Sequence changes in a nanobody against a bacterial RNA-binding protein

The target was an RNA-binding protein from Bacteria, possibly one domain of a longer chain. The surface covered by the binder was mixed in character. A greasy portion was formed by Leu18 and Ala22 on a helix, Leu49, Leu51 and Leu56 on strands, and the loop residues Cys11, Ile12 and Leu13. Around it lay basic residues, namely Lys14, Arg25, Arg54, Lys70 and Arg84, with the acidic Glu21 among them. Pro53 and Leu87 lay in loops at the site.

Target sequence: MRVDLLLKRLCILKSRTLAREACDRGKVFLNDKPARGSATVRSGDTIRLELGPRTLEIKTLMIPQGAVAKKNAPDYYDVIRDEREELD

The binder was a nanobody, numbered here sequentially along its chain. In the starting model, Phe29, Phe30 and Ile32 of CDR1 met the target's Leu18 and Lys14 regions, Phe52, Asp55 and Glu57 of CDR2 met Lys70, and a long CDR3 covered the strands.

Starting binder sequence: QVQLVESGGGSVQAGGSLRLSCVASGDAFFIILMGWFRQAPGKEREGVAALFTGDGETYYADSVKGRFTVSLDNAKNTVYLQMNSLKPEDTALYYCAANFIYTGGALLSSRYDYWGQGTQVTVSA

Predicted complex (target, then binder):
């Protein structure tokens, strides 16, 4: 599944368009490498987001086959790292 | 980067109403969650209400359900908190908050990356 679509389906980012924009800005990493929005994500892949002062790193457990309810989205991934830079 | 500016705080008597506003600017189009938090002196900051910008879903602390309403004007990147039937226990500094990344926990302050400076709400008996 495309990383931009996955981030939208798991309700991590607001929309597929914004997920692609984050990829284009170099803010999304697949297995520690910068990812295009079209990059393919498989189960067990690591996705890192560096948006604003926050770094979120997740490991995918399952790839969604359709729409995912917000309350169920956390079942699809483990949070490996969730860190925030201190803002002045 | 996002800047958040709260307004609408003030002093009212118990049973009164206030409407808070929070205007987001900068990279506001990335905002997935907007929330209201409050902190009374000597207490921890607590989540009051939040709104998921994608589908408009709202979240409320049990202590404010039925009295407070959060809403969004997408065109203005402005979130509102309508506070009705105010009680002295609602006295606090109210903060607007936002984030770009949602992993659950809409009323948890640790989930929010951007914060306003706060607006004081004082409810006298």
């Amino acid at each position: 599944m495309r990383v931009d679509l996955l981030l939208k389906r798991l309700c991590i980012l607001k929309s597929r368009t914004l997920a692609r924009e984050a990829c284009d800005r170099g803010k999304v990493f697949l297995n520690d490498k910068p990812a295009r929005g079209s990059a393919t994500v498989r189960s067990g892949d690591t996705i890192r987001l560096e948006l604003g002062p926050r770094t979120l790193e997740i490991k995918t457990l399952m790839i969604p086959q359709g729409a995912v309810a917000k309350k169920n989205a956390p079942d699809y991934y483990d949070v490996i790292r969730d860190e925030r830079e201190e803002l002045d | 980067q996002v800047q958040l500016v709260e307004s609408g705080g003030g002093s009212v008597q118990a049973g009164g109403s206030l409407r808070l506003s929070c205007v987001a600017s900068g990279d506001a189009f990335f905002i997935i969650l907007m929330g209201w938090f409050r902190q009374a002196p000597g207490k921890e900051r607590e989540g009051v209400a939040a709104l998921f910008t994608g589908d408009g879903e709202t979240y409320y602390a049990d202590s404010v359900k039925g009295r407070f309403t959060v809403s969004l004007d997408n065109a203005k990147n402005t979130v509102y908190l309508q506070m009705n039937s105010l009680k002295p226990e609602d006295t606090a500094l109210y903060y607007c908050a936002a984030n770009f990344i949602y992993t659950g926990g809409a009323l948890l302050s640790s989930r929010y990356d951007y914060w306003g400076q706060g607006t004081q709400v004082t409810v006298s008996a």

Structures and binding outcomes alike were computed from modelled complexes, not measured. Each variant below was compared with the incumbent, the best-ranked design up to that point.

1. The first variant carried G54D in CDR2. The change was favored by the calculation, and it became part of the incumbent. Gly54 had made no steady contact with the target, whereas Asp54 formed a salt bridge with the target's Lys70. Contacts of Glu57 with Lys70 and of Ile101 with Leu51 were lost. The new pairing of opposite charges probably outweighed them.

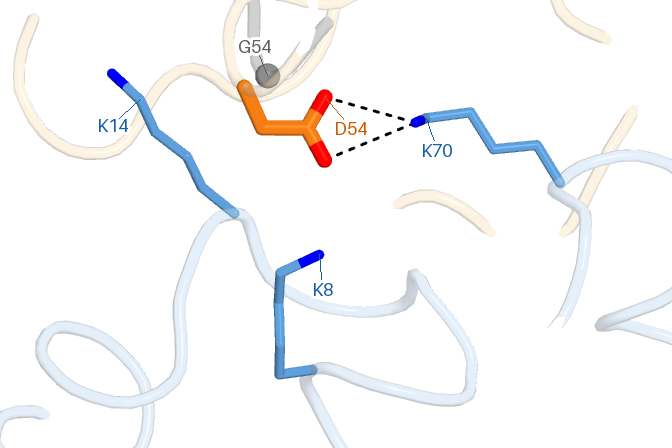
Close-up of G54D with the target's Lys8, Lys14 and Lys70; the old side chain is gray, the new one orange and the target's residues blue. Dashes in these pictures mark polar contacts in a single prediction; only those that persist from model to model count as bonds in the text.

2. The next variant carried G104I in CDR3. It was expected to be a far weaker binder, and Gly104 was kept. In the incumbent, Gly104 only grazed the target's Pro74. With isoleucine, the model gave no reliable placement of this residue, so its new contacts could not be read. The larger side chain may have been hard to accommodate, but the contacts do not establish this.

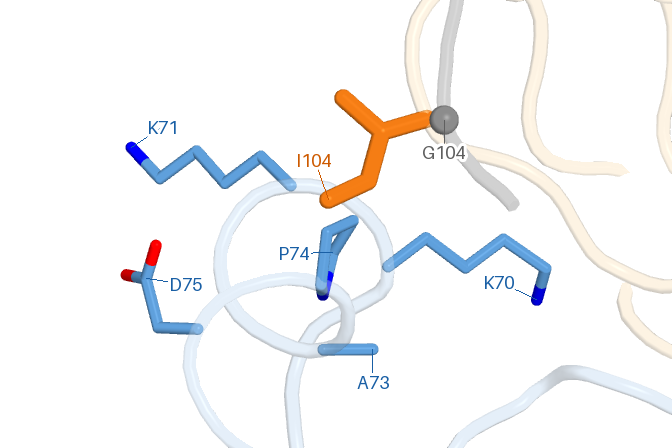
Close-up of G104I, laid onto the earlier design's pose, with the target's Lys70, Lys71, Ala73, Pro74 and Asp75.

3. Two changes were made together, F30W in CDR1 and F100L in CDR3. The modelled interaction became stronger, and both were carried forward. Phe30 had touched the target's Leu18 and Arg25; Trp30 reached Leu18, Glu21, Ala22 and Leu51. Leu100 kept the contact of Phe100 with Leu51 but gave up the one with Gly52, and Ile101 regained Leu51. The broader aromatic surface of tryptophan is a likely contributor, although the pair was not separated.

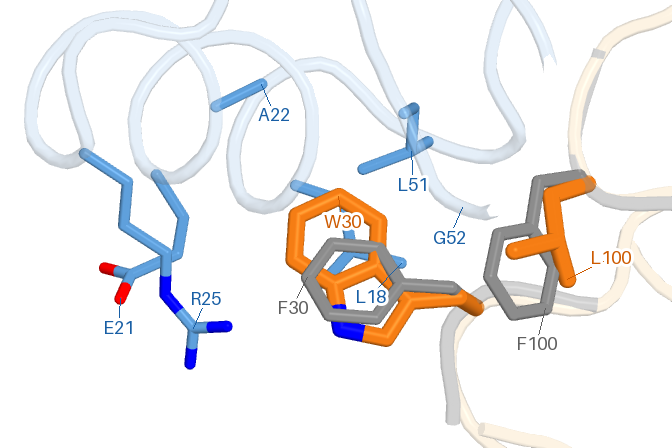
Close-up of F30W and F100L with the target's Leu18, Glu21, Ala22, Arg25, Leu51 and Gly52.

4. In CDR3, Y102L was tried. The calculation disfavored it strongly, and Tyr102 remained in the incumbent. The tyrosine had lain against the target's Cys11 and Lys70, shared a backbone-to-backbone hydrogen bond with Ile12, and used its side chain to hydrogen-bond the backbone of Lys70. Leu102 preserved all of these except the last. Leucine has no polar group with which to make that bond, which offers a plausible reason for the large loss.

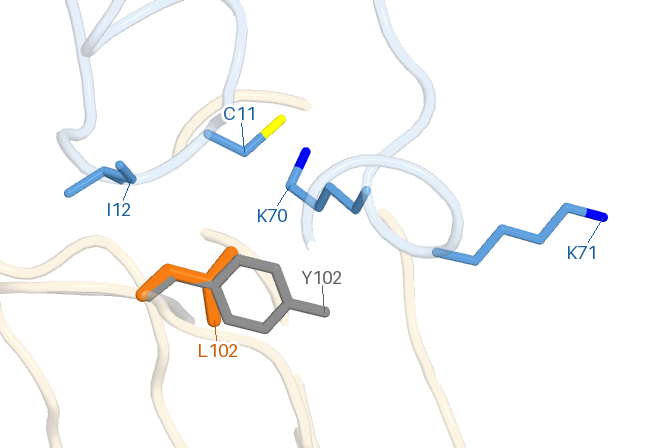
Close-up of Y102L with the target's Cys11, Ile12, Lys70 and Lys71.

5. This variant combined F29A in CDR1 with N99T in CDR3. It was predicted to bind more strongly than the incumbent, and both changes were adopted. Ala29 kept the backbone hydrogen bond to the target's Lys14 but lost the contact of Phe29 with Leu18. Thr99 hydrogen-bonded Arg54, which Asn99 had only skimmed. Thr53 also gained a hydrogen bond to Lys14, while Asp113 left Pro53. The added polar contacts may have compensated for the lost greasy one, but neither change can be credited alone.

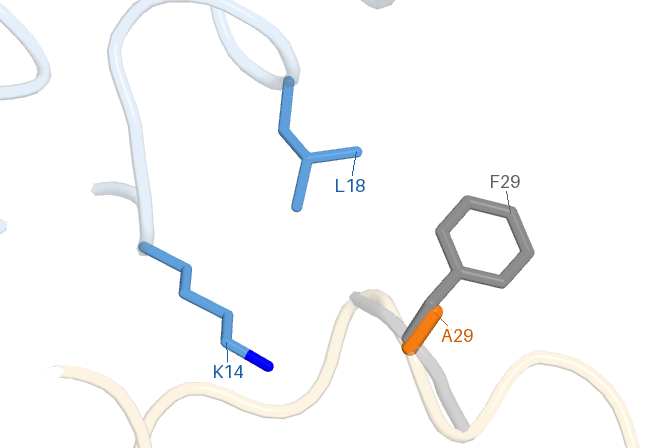
Close-up of F29A with the target's Lys14 and Leu18.

6. Position 29 was changed again, by A29K. The calculation separated this variant from the incumbent by next to nothing, and Ala29 was retained. Lys29 kept the backbone hydrogen bond to the target's Lys14, touched Leu18 and formed a salt bridge with Glu21. It also brought its positive charge close to that of Arg25, and the hydrogen bond from Thr53 to Lys14 disappeared. These gains and costs may have roughly cancelled.

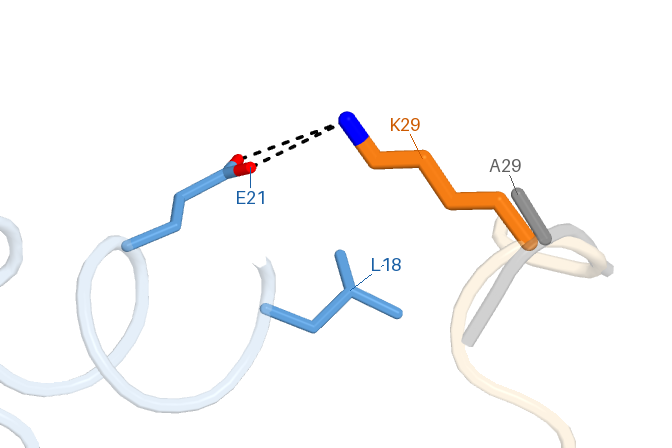
Close-up of A29K with the target's Leu18 and Glu21.

7. Two CDR3 changes, S110Y and D113E, were introduced together. The modelled interaction was essentially unchanged in strength, and neither was carried forward. Tyr110 made the same backbone hydrogen bond to the target's Arg84 as Ser110 had. Asp113 had contacted Arg54 and paired with both Arg54 and Arg84; Glu113 paired only with Arg54 and touched Pro53. Arg111 gained a backbone hydrogen bond to Arg54. Keeping the negative charge at 113 may have helped to limit the effect.

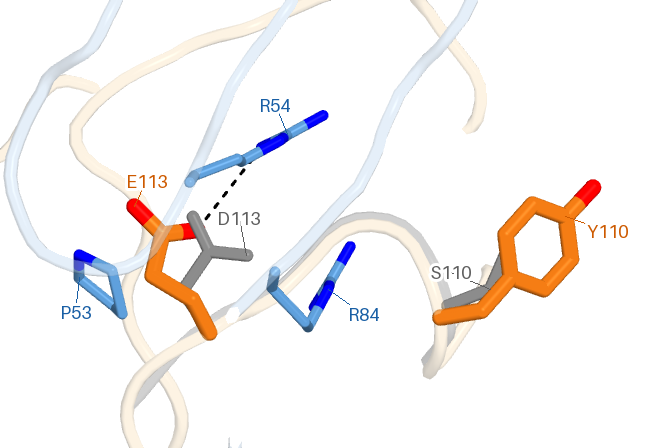
Close-up of S110Y and D113E with the target's Pro53, Arg54 and Arg84.

8. D113V removed the charge at position 113 of CDR3. Its predicted binding was level with that of the incumbent, which kept Asp113. Both salt bridges, to the target's Arg54 and Arg84, were gone, while Val113 lay against Pro53 and Arg54. The greasy contact with Pro53 perhaps made up for the lost charge pairing, which did not appear essential in the model.

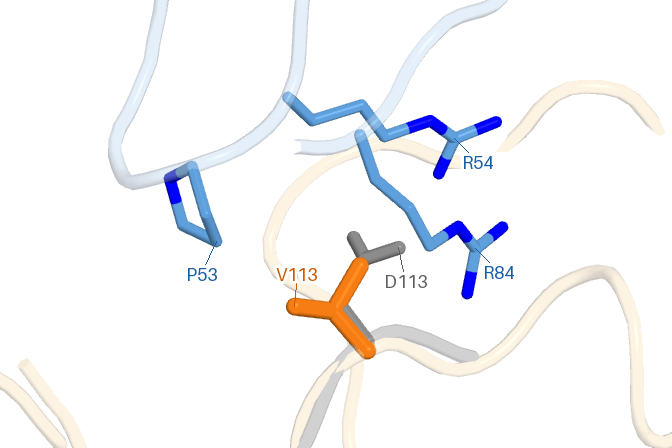
Close-up of D113V with the target's Pro53, Arg54 and Arg84.

9. W30V in CDR1 was combined with Y114H in CDR3. The pair was expected to make a weaker binder, so the incumbent stood. Trp30 had spanned the target's Leu18, Glu21, Ala22 and Leu51, whereas Val30 touched only Leu18. Tyr114 had rested on Pro53 and Leu87, and His114 had no steady contact. Ile101 also lost Leu49, and Thr103 its hydrogen bond to Arg54. Reduced side-chain coverage is a reasonable explanation, but this variant alone did not show which change mattered.

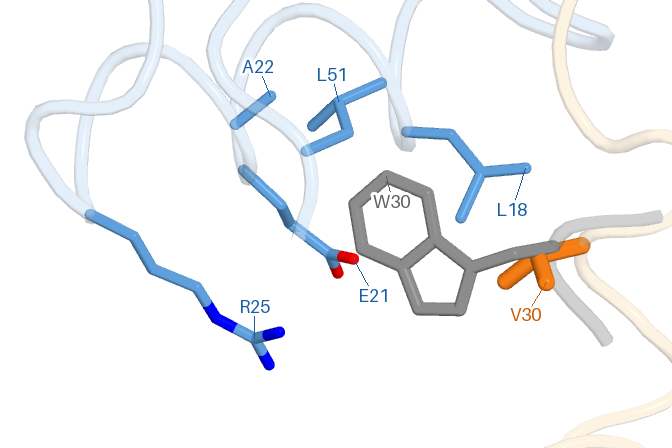
Close-up of W30V with the target's Leu18, Glu21, Ala22, Arg25 and Leu51.

10. L100I and S110G were made together in CDR3. No meaningful difference from the incumbent was predicted, and neither change was kept. Leu100 had brushed the target's Ile12 and Leu13; Ile100 settled against Leu51 instead, while Trp30 lost its own contact with Leu51. Gly110 retained the backbone hydrogen bond to Arg84. Leucine and isoleucine are similar in size and greasiness, which fits the small effect.

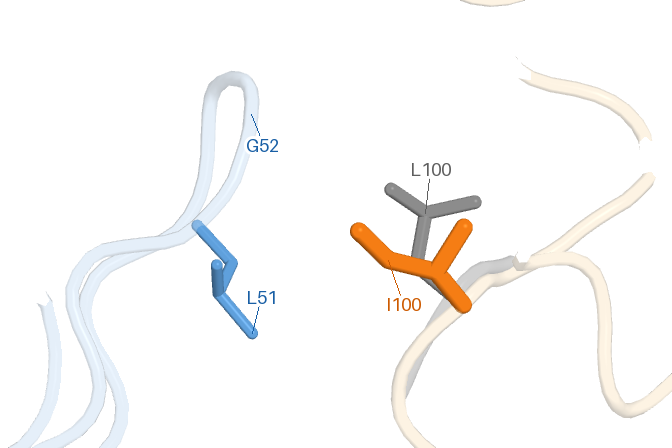
Close-up of L100I with the target's Leu51 and Gly52.

11. S110L was then tested by itself in CDR3. The calculation favored neither version, and Ser110 stayed. Leu110 made the same backbone hydrogen bond to the target's Arg84, and the only listed loss was the hydrogen bond from Thr53 to Lys14. Because the contact at 110 came from the backbone, it is not surprising that the side chain made little difference.

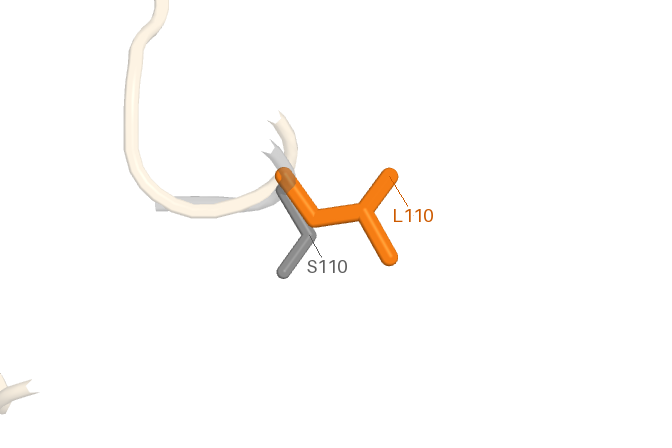
Close-up of S110L, with no target residue close enough to be drawn.

12. Y59F in CDR2 was paired with G104K in CDR3. The variant was disfavored by the calculation, and the incumbent was unchanged. Tyr59 had lightly met the target's Lys70 and Lys71, and Phe59 met neither steadily. Lys104, like Gly104, only grazed Pro74. Elsewhere, Tyr102 lost its contact and hydrogen bond with Lys70, and Thr53 its bond to Lys14, despite new contacts of Ile101 with Leu56 and Thr103 with Tyr77. The loss around Lys70 may account for the result, but its origin in one change or the other is unresolved.

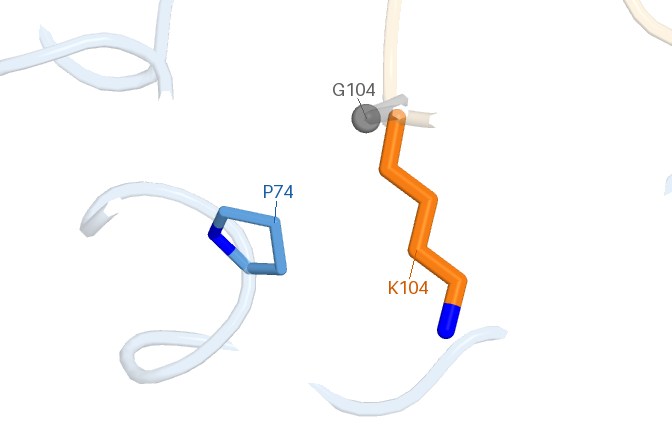
Close-up of G104K with the target's Pro74.

13. W30V returned, this time with R111F in CDR3. The modelled interaction became much weaker, and neither change was adopted. Val30 again kept only Leu18 of the four target residues met by Trp30. Phe111 remained in the same slight contact with Arg54 and Arg84 as Arg111, and Tyr114 lost Pro53. The smaller side chain at 30 probably contributed, while the part played by R111F could not be isolated.

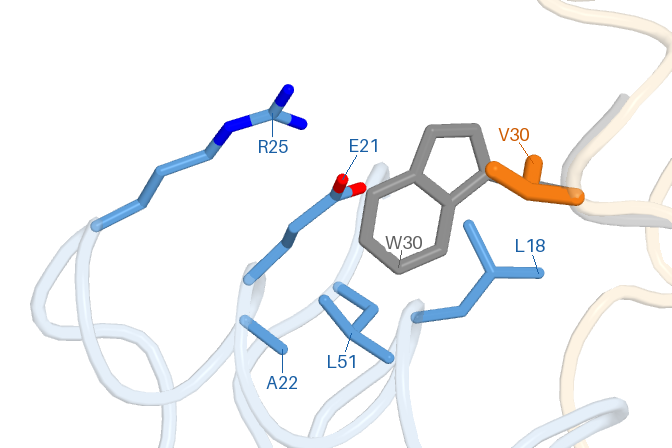
Close-up of W30V with the target's Leu18, Glu21, Ala22, Arg25 and Leu51.

14. W30I in CDR1 was joined by S110D in CDR3. This variant was predicted to bind less well than the incumbent, which kept Trp30 and Ser110. Ile30 touched the target's Leu18 but not Glu21, Ala22 or Leu51. Asp110 preserved the backbone hydrogen bond to Arg84. The narrower reach of isoleucine is the likelier cause, though an effect of the new acid was not excluded.

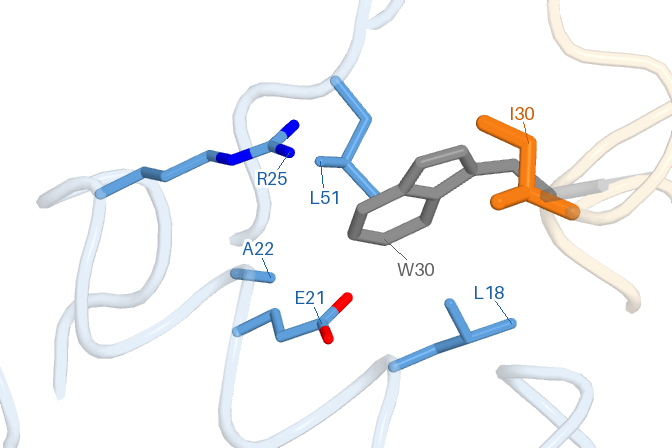
Close-up of W30I with the target's Leu18, Glu21, Ala22, Arg25 and Leu51.

15. F52Q in CDR2 and R111N in CDR3 were made together. The calculation disfavored the combination, and both original residues were retained. Gln52 still lay against the target's Lys70, and Asn111 gained a backbone hydrogen bond to Arg54. Tyr102, however, lost its contact with Cys11 and its hydrogen bond to the backbone of Lys70, and Thr53 lost its bond to Lys14. These losses may explain the decline, but not which change caused it.

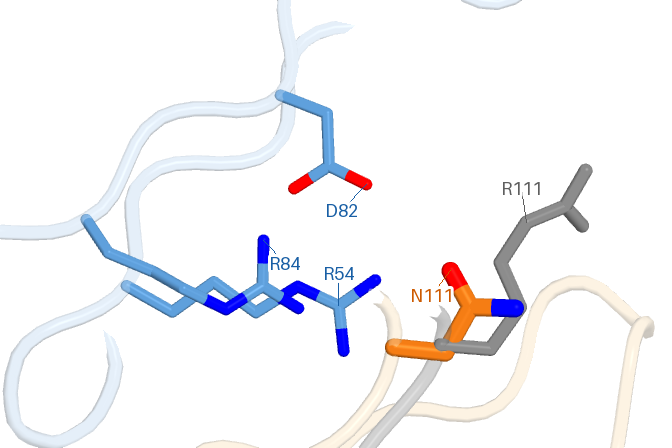
Close-up of R111N with the target's Arg54, Asp82 and Arg84.

16. F52W in CDR2 was combined with Y102I in CDR3. A far weaker binder was expected, and the incumbent was left as it was. Trp52 added Cys11 to the contact with the target's Lys70. Ile102 kept the backbone hydrogen bond with Ile12 but lost Cys11, Lys70 and the side-chain hydrogen bond. New contacts of CDR3 with Leu56, Tyr77 and Val79 did not rescue the variant. As with leucine at 102, the missing polar group is a plausible cause, although F52W was not tested separately.

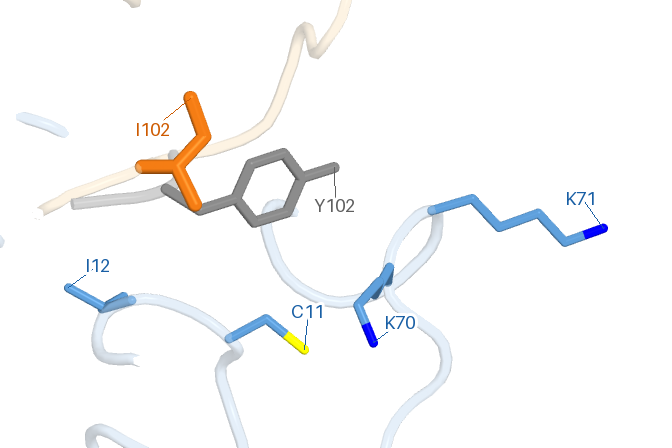
Close-up of Y102I with the target's Cys11, Ile12, Lys70 and Lys71.

17. Y114H was examined alone in CDR3. Its computed binding was about equal to that of the incumbent, and Tyr114 was kept. His114 lost the contacts of tyrosine with the target's Pro53 and Leu87, so these seemed to contribute little to the prediction. Set beside the weaker variant that had combined Y114H with W30V, this result points towards the loss of Trp30 as the more important change there.

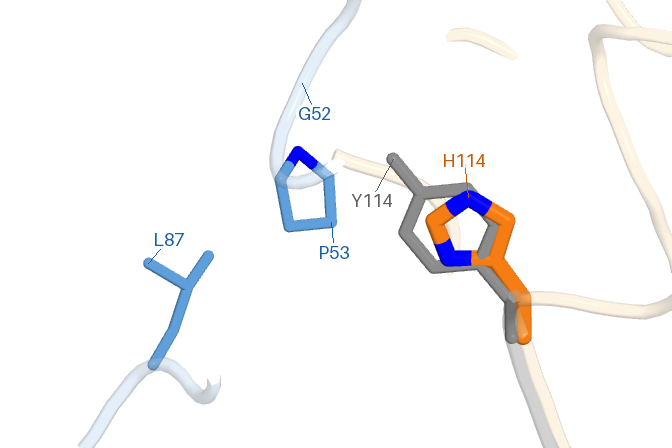
Close-up of Y114H with the target's Gly52, Pro53 and Leu87.

18. I31D in CDR1 and F52D in CDR2 were introduced together. The calculation disfavored them by a wide margin, and neither entered the incumbent. Ile31 had made slight contact with the target's Lys14, and Phe52 had lain against Lys70. Neither aspartate could be placed reliably in the model. Acids near lysines might have been expected to help, so charge alone does not explain the result, and the contacts do not settle it.

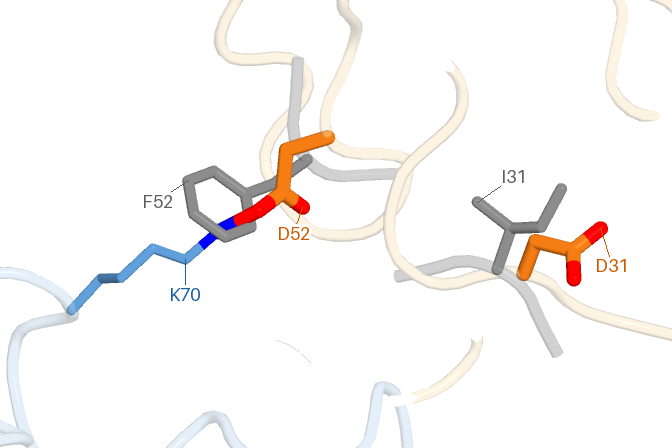
Close-up of I31D and F52D with the target's Lys70.

The best design overall therefore carried F29A, F30W, G54D, N99T and F100L, and was predicted to bind far more strongly than the starting nanobody.

Best binder sequence: QVQLVESGGGSVQAGGSLRLSCVASGDAAWIILMGWFRQAPGKEREGVAALFTDDGETYYADSVKGRFTVSLDNAKNTVYLQMNSLKPEDTALYYCAATLIYTGGALLSSRYDYWGQGTQVTVSA

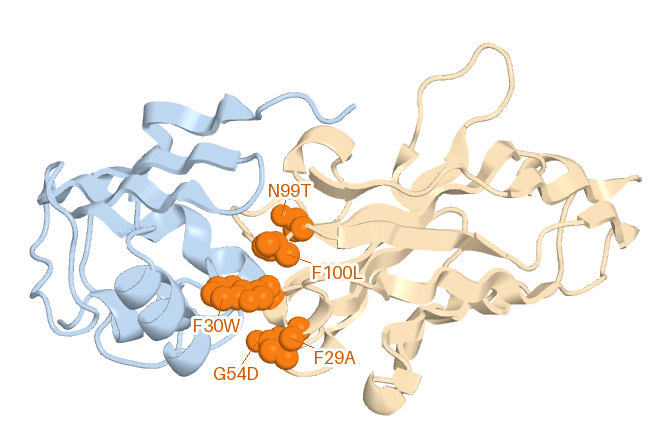
The whole final complex, with the target in pale blue, the binder in pale orange and the side chains that differ from the start as orange spheres.

What the predictions favored at this target was a large aromatic side chain over the helix, acid facing Lys70, and a tyrosine reaching the same lysine from CDR3. At position 30, tryptophan spanned Leu18, Glu21, Ala22 and Leu51; every variant with valine or isoleucine there was weaker, though each carried a second change. At 102, tyrosine was favored over leucine in a clean comparison, and the isoleucine result agreed. At 54, aspartate was favored over glycine. Asp55 also paired with Lys70, and Ile32 and Ile101 covered greasy parts of the site, but none of these three was varied.

Glycine was the safest choice at 104, where isoleucine alone was strongly disfavored and lysine appeared in a weaker pair. Phenylalanine at 52 also seemed worth keeping, although its replacements were never tested alone. Changes at 59 and 111 occurred only in weaker combinations and remain unresolved. Alanine at 29 and threonine at 99 arrived together in a stronger variant, so their separate value is unknown; lysine at 29 brought no further gain.

Other positions were more forgiving. Side chains at 110 mattered little when leucine was tried alone, in keeping with a contact made by the backbone. Valine at 113 and histidine at 114 were also tolerated, and isoleucine at 100 did no evident harm in a pair. For this target, the predictions thus favor protecting Trp30, Asp54, Tyr102 and Gly104 first, and avoiding small replacements at 30, greasy ones without a polar group at 102, and bulk at 104.